# Side-chain replacements in a minibinder against an avian Sushi domain-containing protein

The target is a Sushi domain-containing protein from Neognathae, and the sequence used may represent a single domain of it. Its binding site is largely helical: a leucine-rich stretch near the N-terminus lies alongside a later segment bearing histidine, tyrosine and glutamate.

Target sequence: MAKKDGRDSLNRLIWILKDSLSLLQPLQGKFCKHLPQCPQPIAPKNGGMVCITIDSTEYCKPMCNKGYDFSFLRRSRLYETCGNSTGFTWTTQLTGGQTLAVCEPSEKAVSGAESAYFPDNSSCLHTLAYSEPEQLDTFLGELAKQGIDTFNHDKEADCLICGY

The starting design is a 77-residue minibinder that meets the site with two helices, chiefly the first.

Starting sequence: NNLSPEEQEEIAEIKELAEIHLRIAAKIIRAYREFRREKEAAGEGGNLSEEEKELARQIATVEELSAQNRDLLRALQ

In silico complex, binder last:
């Protein structure tokens, strides 16, 4: 009696907590500062994106959770860009889209750059809760290594956004 | 200890989810408070649009869920 009721209650509570976290994600993303001239970018479901703004250009790196991979090959395409140089449209692989990438179920994580996957025992939500600054620092360093001058980095616009 | 291994794992998952929820909620509430401070500093604090009223209701829900999650974590100690 009590053990069965307790077990059913535990499973239901797990479901409620997971559903409640999904409701929080749009609210967290709403407070992310994006360039107003750009369409608001949409993080992939079962993943997320790290966004950094430098010199009025926004750079967003799509990422997939463990157990997911990108639908399109992206190993040499770490991030998407929106700013004056792109006519204030995202350089997405998806035609006309604000969805910068798609994450689909996969046992292998091979379509993207190595840093485009959340760690094995983590997810976008876990990263958002515990290690957002580390993800932002990693992406900023990656932008610098690709030759982007980060002097005018707008740190207040830094954001990790989880898809829902 | 009276819990099965499966029950121990489920309780650990509940604790982790509740803690993640609290941390993300805190980020949201902090961001909303900064939004409110900026609006008040501009003299617009008492004049909310319909979208801003809906946002305020959503933040109240987030605060209520946070209180429930804190109570849950206390109960599971």
């Amino acid at each position: 009696m009590a053990k069965k009721d307790g077990r059913d209650s535990l499973n239901r509570l797990i479901w409620i907590l997971k559903d409640s976290l999904s409701l929080l994600q749009p609210l967290q993303g709403k407070f992310c500062k994006h360039l107003p001239q750009c369409p608001q970018p949409i993080a992939p479901k079962n993943g997320g994106m790290v966004c950094i703004t430098i010199d009025s250009t926004e750079y967003c790196k799509p990422m997939c959770n463990k157990g997911y991979d990108f639908s399109f090959l992206r190993r040499s395409r770490l991030y998407e860009t929106c700013g004056n140089s792109t006519g204030f449209t995202w350089t997405t692989q998806l035609t006309g889209g604000q969805t910068l990438a798609v994450c689909e179920p996969s046992e292998k994580a091979v379509s993207g750059a190595e840093s485009a996957y959340f760690p094995d025992n983590s997810s976008c939500l876990h990263t958002l809760a515990y290690s957002e600054p580390e993800q932002l620092d990693t992406f900023l360093g990656e932008l610098a290594k690709q030759g982007i001058d980060t002097f005018n980095h707008d740190k207040e616009a830094d954001c990790l956004i989880c898809g829902y | 200890n009276n819990l099965s291994p499966e029950e121990q794992e489920e309780i650990a998952e509940i604790k982790e989810l509740a803690e993640i929820h609290l941390r993300i909620a805190a980020k949201i509430i902090r961001a909303y408070r900064e939004f409110r401070r900026e609006k008040e500093a501009a003299g617009e604090g008492g004049n909310l649009s319909e979208e801003e009223k809906e946002l305020a209701r959503q933040i109240a829900t987030v605060e209520e869920l946070s209180a429930q999650n804190r109570d849950l974590l206390r109960a599971l100690q």

All structures and outcomes are computational estimates, with outcomes drawn from scores of predicted interfaces, and none has been measured. Each round modifies the reference, meaning the best design so far, and is compared with it.

## The central interface and its surroundings

Round 1 introduces I20L/I28Y in the first helix. Binder Ile20 touches target Leu21, His126, Ala129 and Tyr130, while binder Ile28 rests against target Leu24, Leu27 and Gln28. The modelled interface deteriorates sharply, and both replacements are dropped. The new leucine keeps only target His126 and Tyr130, and the tyrosine adds target Phe31. Looser packing at position 20 or crowding at position 28 could be responsible, but this round cannot separate them.

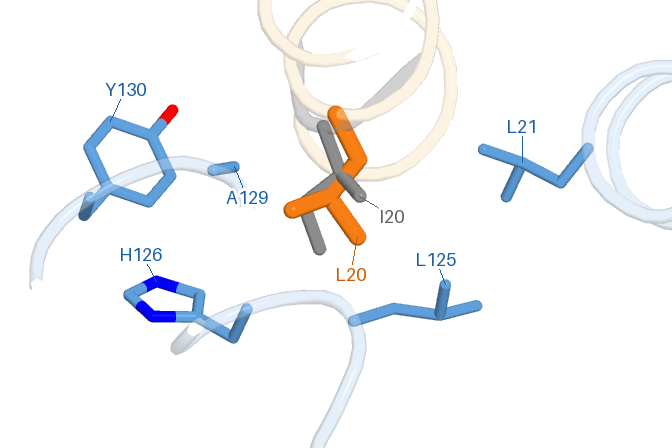
I20L is shown beside target Leu21, His126, Ala129 and Tyr130, with the old side chain gray, the new one orange and target residues blue. The close-ups each come from a single predicted structure, whose polar contacts are dashed; the text goes by what most predictions agree on, which may be fewer bonds.

Round 2 makes P5D near the start of the first helix, where the proline has no stable contact with the target. The score is essentially unchanged, and the reference stands. The aspartate also stays clear of the target, which probably explains the indifference.

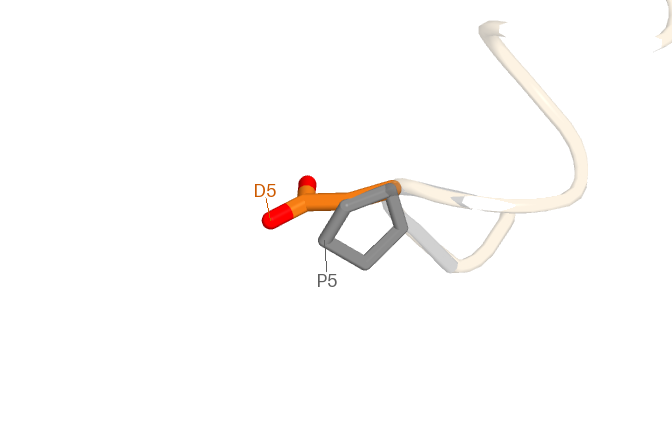
P5D is shown with no target residue near enough to draw.

In round 3, Q58L replaces a second-helix glutamine that lies against target Leu27. The variant is a poorer predicted binder and is set aside. It adopts a different pose, with the leucine against target Leu10 and Ile14. An added hydrophobic side chain may encourage this alternative, less favorable arrangement.

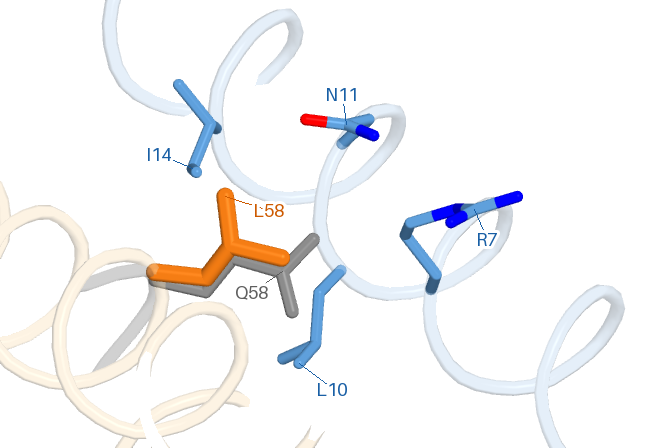
Q58L is shown near target Arg7, Leu10, Asn11 and Ile14, with the old binder superimposed on the new pose.

Round 4 tests R23Y, at a binder arginine that lies along target Ala129 and Tyr130. The result is far inferior by the score, so the arginine stays. The variant cannot be placed reliably on the target, leaving no contacts to interpret. Possibly a rigid ring cannot follow the surface as a flexible arginine does.

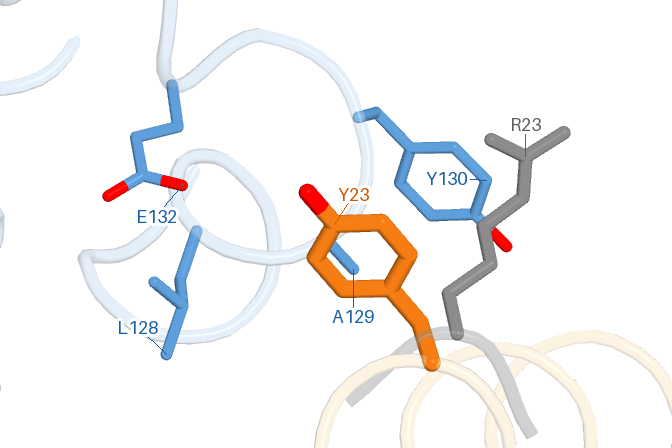
R23Y is shown with target Leu128, Ala129, Tyr130 and Glu132.

Round 5 makes I24R, where the binder isoleucine sits among target Leu24, Leu128 and Ala129. The modelled interface deteriorates greatly, and the starting design remains the reference. Again no dependable pose emerges. The likely cost is burying a charge among nonpolar groups that cannot make up for the water it sheds.

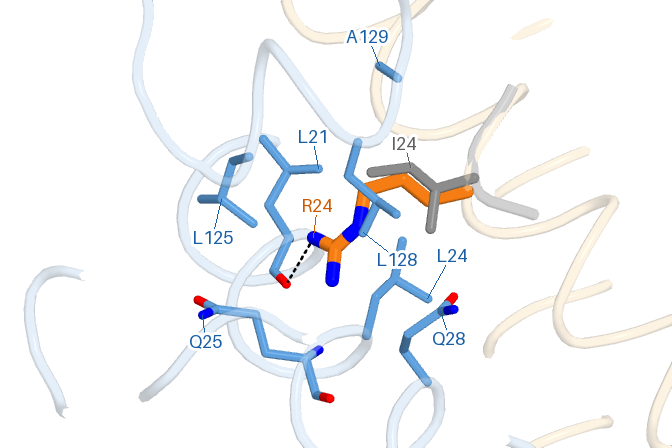
I24R is shown among target Leu21, Leu24, Gln28, Leu125, Leu128 and Ala129.

## The patch around target Leu10 and Ile14

Round 6 introduces E10L. Binder Glu10 forms a salt bridge with target Arg7 and leans on target Leu10 and Ile14. The variant is a far better predicted binder and becomes the reference. The new leucine contacts target Leu10, Asn11 and Ile14, and binder Glu7 now reaches target Leu10. Covering this mostly hydrophobic patch with a nonpolar side chain appears to be worth more than the lost salt bridge.

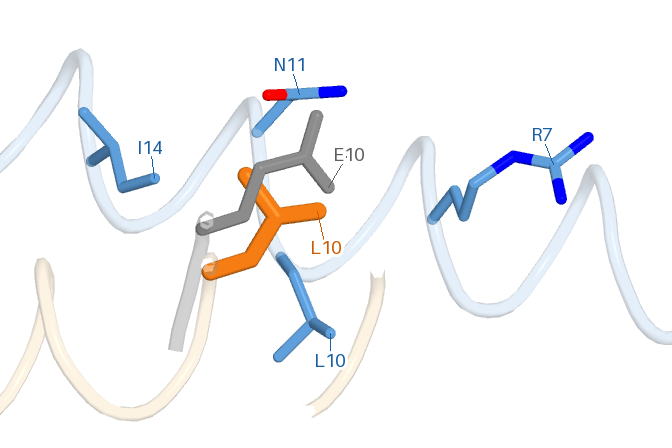
E10L is shown with target Arg7, Leu10, Asn11 and Ile14.

Round 7 applies I14V one turn along the helix, where the isoleucine touches target Leu10, Leu13, Ile14 and Leu17. The design is level with the reference by the score and is not kept. Valine retains only target Leu13 and Ile14, and binder Glu7 loses its contact with target Leu10. The position seems to tolerate a slightly smaller hydrophobic residue.

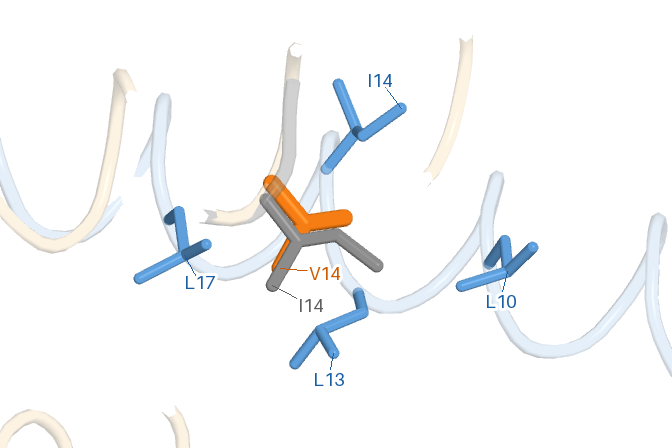
I14V is shown facing target Leu10, Leu13, Ile14 and Leu17.

## The surface near target Tyr130 and the polar rim

Round 8 tries I20M, at the binder isoleucine spanning target Leu21, His126, Ala129 and Tyr130. Predicted binding holds steady, and isoleucine is retained. Methionine preserves those contacts and extends to target Leu125, so a longer reach does not necessarily bring an advantage.

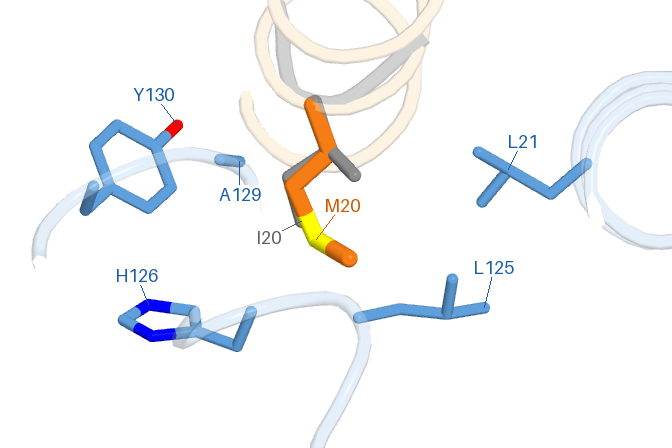
I20M is shown with target Leu21, Leu125, His126, Ala129 and Tyr130.

Round 9 combines E16R/E19A. Binder Glu16 only grazes target His126 and Tyr130, while binder Glu19 rests on that tyrosine. The modelled interface is comparable to the reference, which stays in place. The arginine finds no lasting partner, and the alanine scarcely reaches target Tyr130. Elsewhere, binder Arg23 gains a hydrogen bond to the backbone of target Ala129, and binder Glu13 loses its salt bridge with target Lys18. Neither replaced glutamate appears essential.

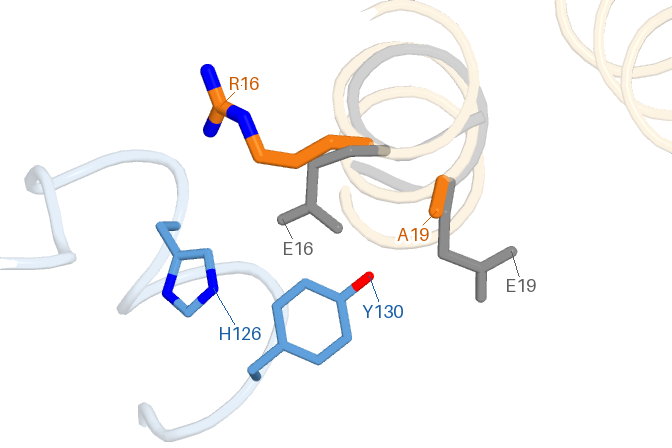
E16R/E19A is shown beside target His126 and Tyr130.

In round 10, E38F replaces a binder glutamate in marginal contact with target Lys33. The score hardly moves, and the replacement is not carried forward. The phenylalanine makes no persistent contact, presumably because no hydrophobic surface lies within reach.

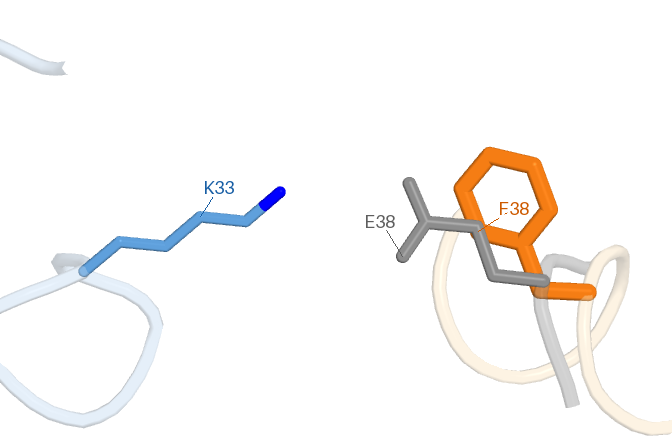
E38F is shown near target Lys33.

## The helical face from target Leu17 to Phe31

Round 11 makes H21N/K27N. Binder His21 hydrogen-bonds to target Ser20 and touches target Leu21 and Leu24. Binder Lys27 contacts target Leu128 and pairs with target Glu132. The variant is an equivalent predicted binder and is not adopted. Binder Asn21 hydrogen-bonds to target Ser20 and the backbone of target Leu17 while still touching target Leu21, whereas binder Asn27 only brushes target Leu128. New hydrogen bonds, including one from binder Arg23 to the target backbone, may offset the lost packing and salt bridge, or those lost contacts may matter little.

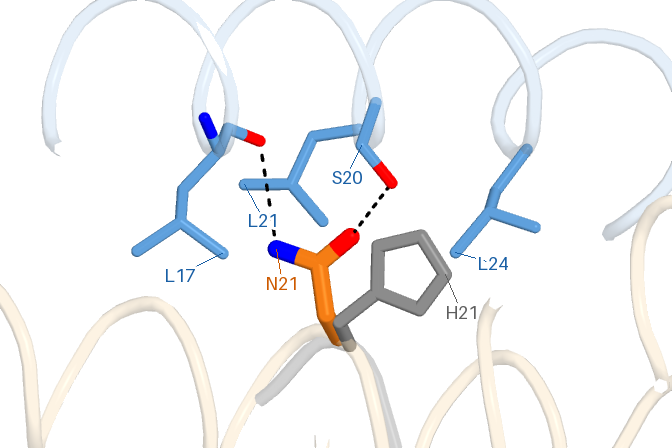
H21N is shown with target Leu17, Ser20, Leu21 and Leu24.

Round 12 tests H21F/F35Y, changing the same histidine beside target Ser20, Leu21 and Leu24, along with a phenylalanine that meets target Phe31. The modelled interface improves, and both replacements join E10L in the reference. Binder Phe21 covers the histidine's neighbors without the hydrogen bond, and binder Tyr35 stays against target Phe31. A nonpolar ring plausibly suits the target leucines better, although this round alone cannot credit either replacement.

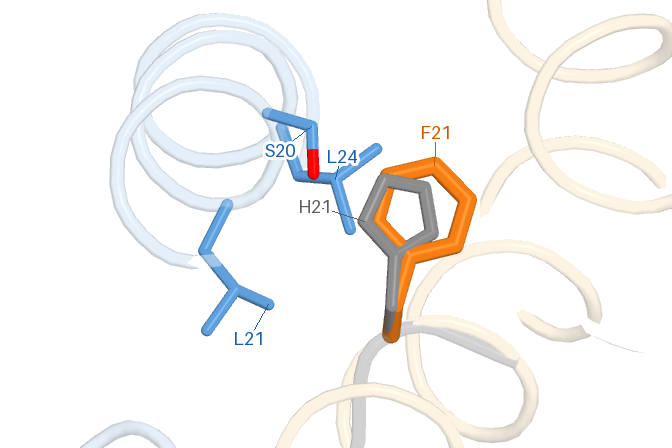
H21F is shown against target Ser20, Leu21 and Leu24.

Round 13 introduces I20L/K53R. In this reference, binder Ile20 touches target Leu21, Ala129 and Tyr130, and Lys53 on the binder's second helix has no regular partner. The score shows no real difference, so the reference is unchanged. The leucine contacts target Leu21 and His126, and the arginine remains unengaged. This tolerance of leucine suggests that I28Y contributes to the loss in round 1, though the backgrounds differ.

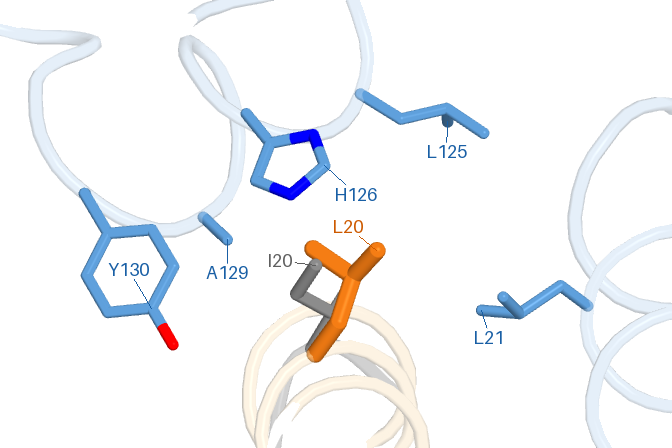
I20L is shown among target Leu21, Leu125, His126, Ala129 and Tyr130.

Round 14 applies Y35F/Q68A. Binder Tyr35 lies against target Phe31, while binder Gln68 makes no sustained contact. The modelled interface neither improves nor deteriorates, and the reference is retained. The restored phenylalanine still meets target Phe31, and the alanine stays out of the interface. The tyrosine hydroxyl thus looks dispensable, pointing to H21F as the likelier source of the gain in round 12, provided Q68A is itself neutral.

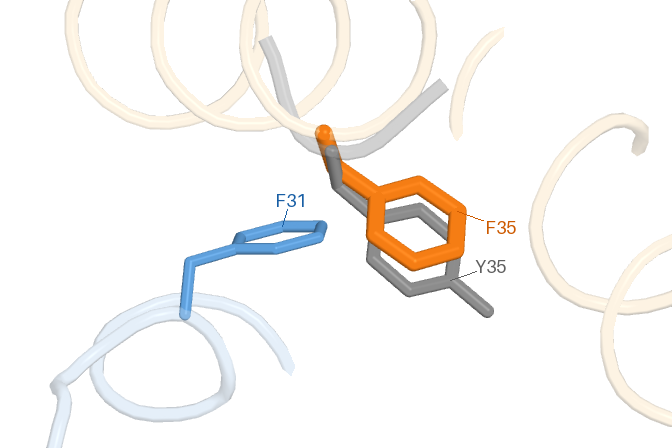
Y35F is shown next to target Phe31.

Round 15 makes L17I/I20Y. Binder Leu17 contacts target Ile14, Leu17 and Lys18, and binder Ile20 contacts target Leu21, Ala129 and Tyr130. This pair is inferior by the score and is discarded. The new isoleucine trades target Ile14 for Leu21, while the tyrosine touches only target His126 and Tyr130. The ring may be too bulky for a space that accepts isoleucine, leucine and methionine, but altered branching at position 17 could also be the cause.

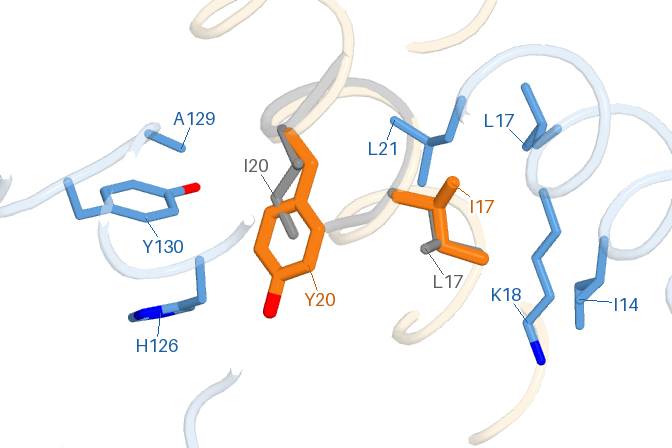
L17I/I20Y is shown with target Ile14, Leu17, Lys18, Leu21, His126 and Tyr130.

Round 16 tests I24K/I28V. Binder Ile24 nestles among target Leu24, Leu125, Leu128 and Ala129, and binder Ile28 touches target Leu24, Leu27 and Gln28. A much poorer predicted binder results, and neither replacement is kept. The lysine contacts target Gln28, hydrogen-bonds to the backbone of target Leu128 and forms a salt bridge with target Glu132, but leaves target Leu24, Leu125 and Ala129. The valine keeps its predecessor's partners and adds target Phe31. Binder Tyr35 loses that phenylalanine, and binder Lys27 loses a hydrogen bond to the target backbone. Together with round 5, this suggests that polar bonds cannot substitute for hydrophobic packing at position 24, although I28V may share the cost.

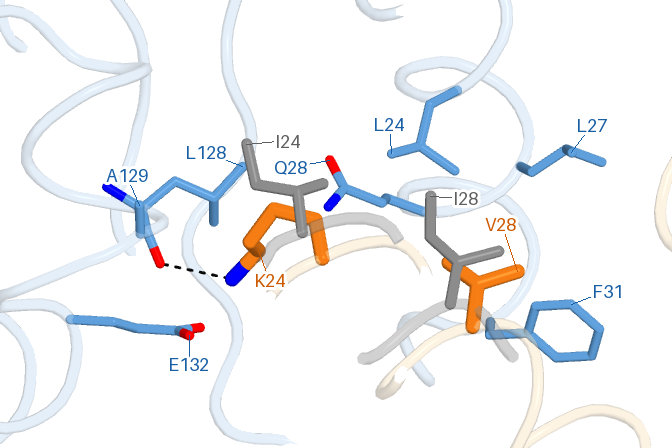
I24K/I28V is shown with target Leu24, Leu27, Gln28, Phe31, Leu128 and Glu132.

## The interface as a whole

The best design is E10L/H21F/F35Y, from round 12. It is far superior to the starting design by the score, and its interface is predicted with confidence.

Final sequence: NNLSPEEQELIAEIKELAEIFLRIAAKIIRAYREYRREKEAAGEGGNLSEEEKELARQIATVEELSAQNRDLLRALQ

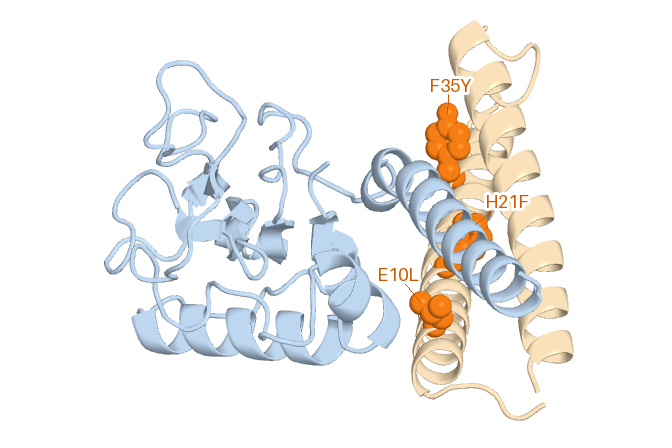
The whole final complex is shown with the target pale blue, the binder pale orange and the side chains changed by E10L/H21F/F35Y as orange spheres.

The predictions favor a continuous hydrophobic stripe along the binder's first helix, at positions 10, 14, 17, 20, 21, 24 and 28. The clearest preference is for leucine over glutamate at position 10, covering target Leu10 and Ile14. Phenylalanine is probably preferred at position 21, and isoleucine at position 24 bridges the target's two helical segments. Position 14 accepts isoleucine or valine, and position 20 accepts isoleucine, leucine or methionine. Binder Leu17 and Ile28 are best left in place, and either phenylalanine or tyrosine at position 35 can meet target Phe31.

Beside this stripe, the predictions favor keeping binder Arg23 and Gln58, while the replacements tried at positions 5, 16, 19, 38, 53 and 68 make little difference. They argue against a positive charge at position 24, tyrosine at position 23 and leucine at position 58. They also disfavor tyrosine at positions 20 and 28, though less certainly, because each appears only alongside another replacement.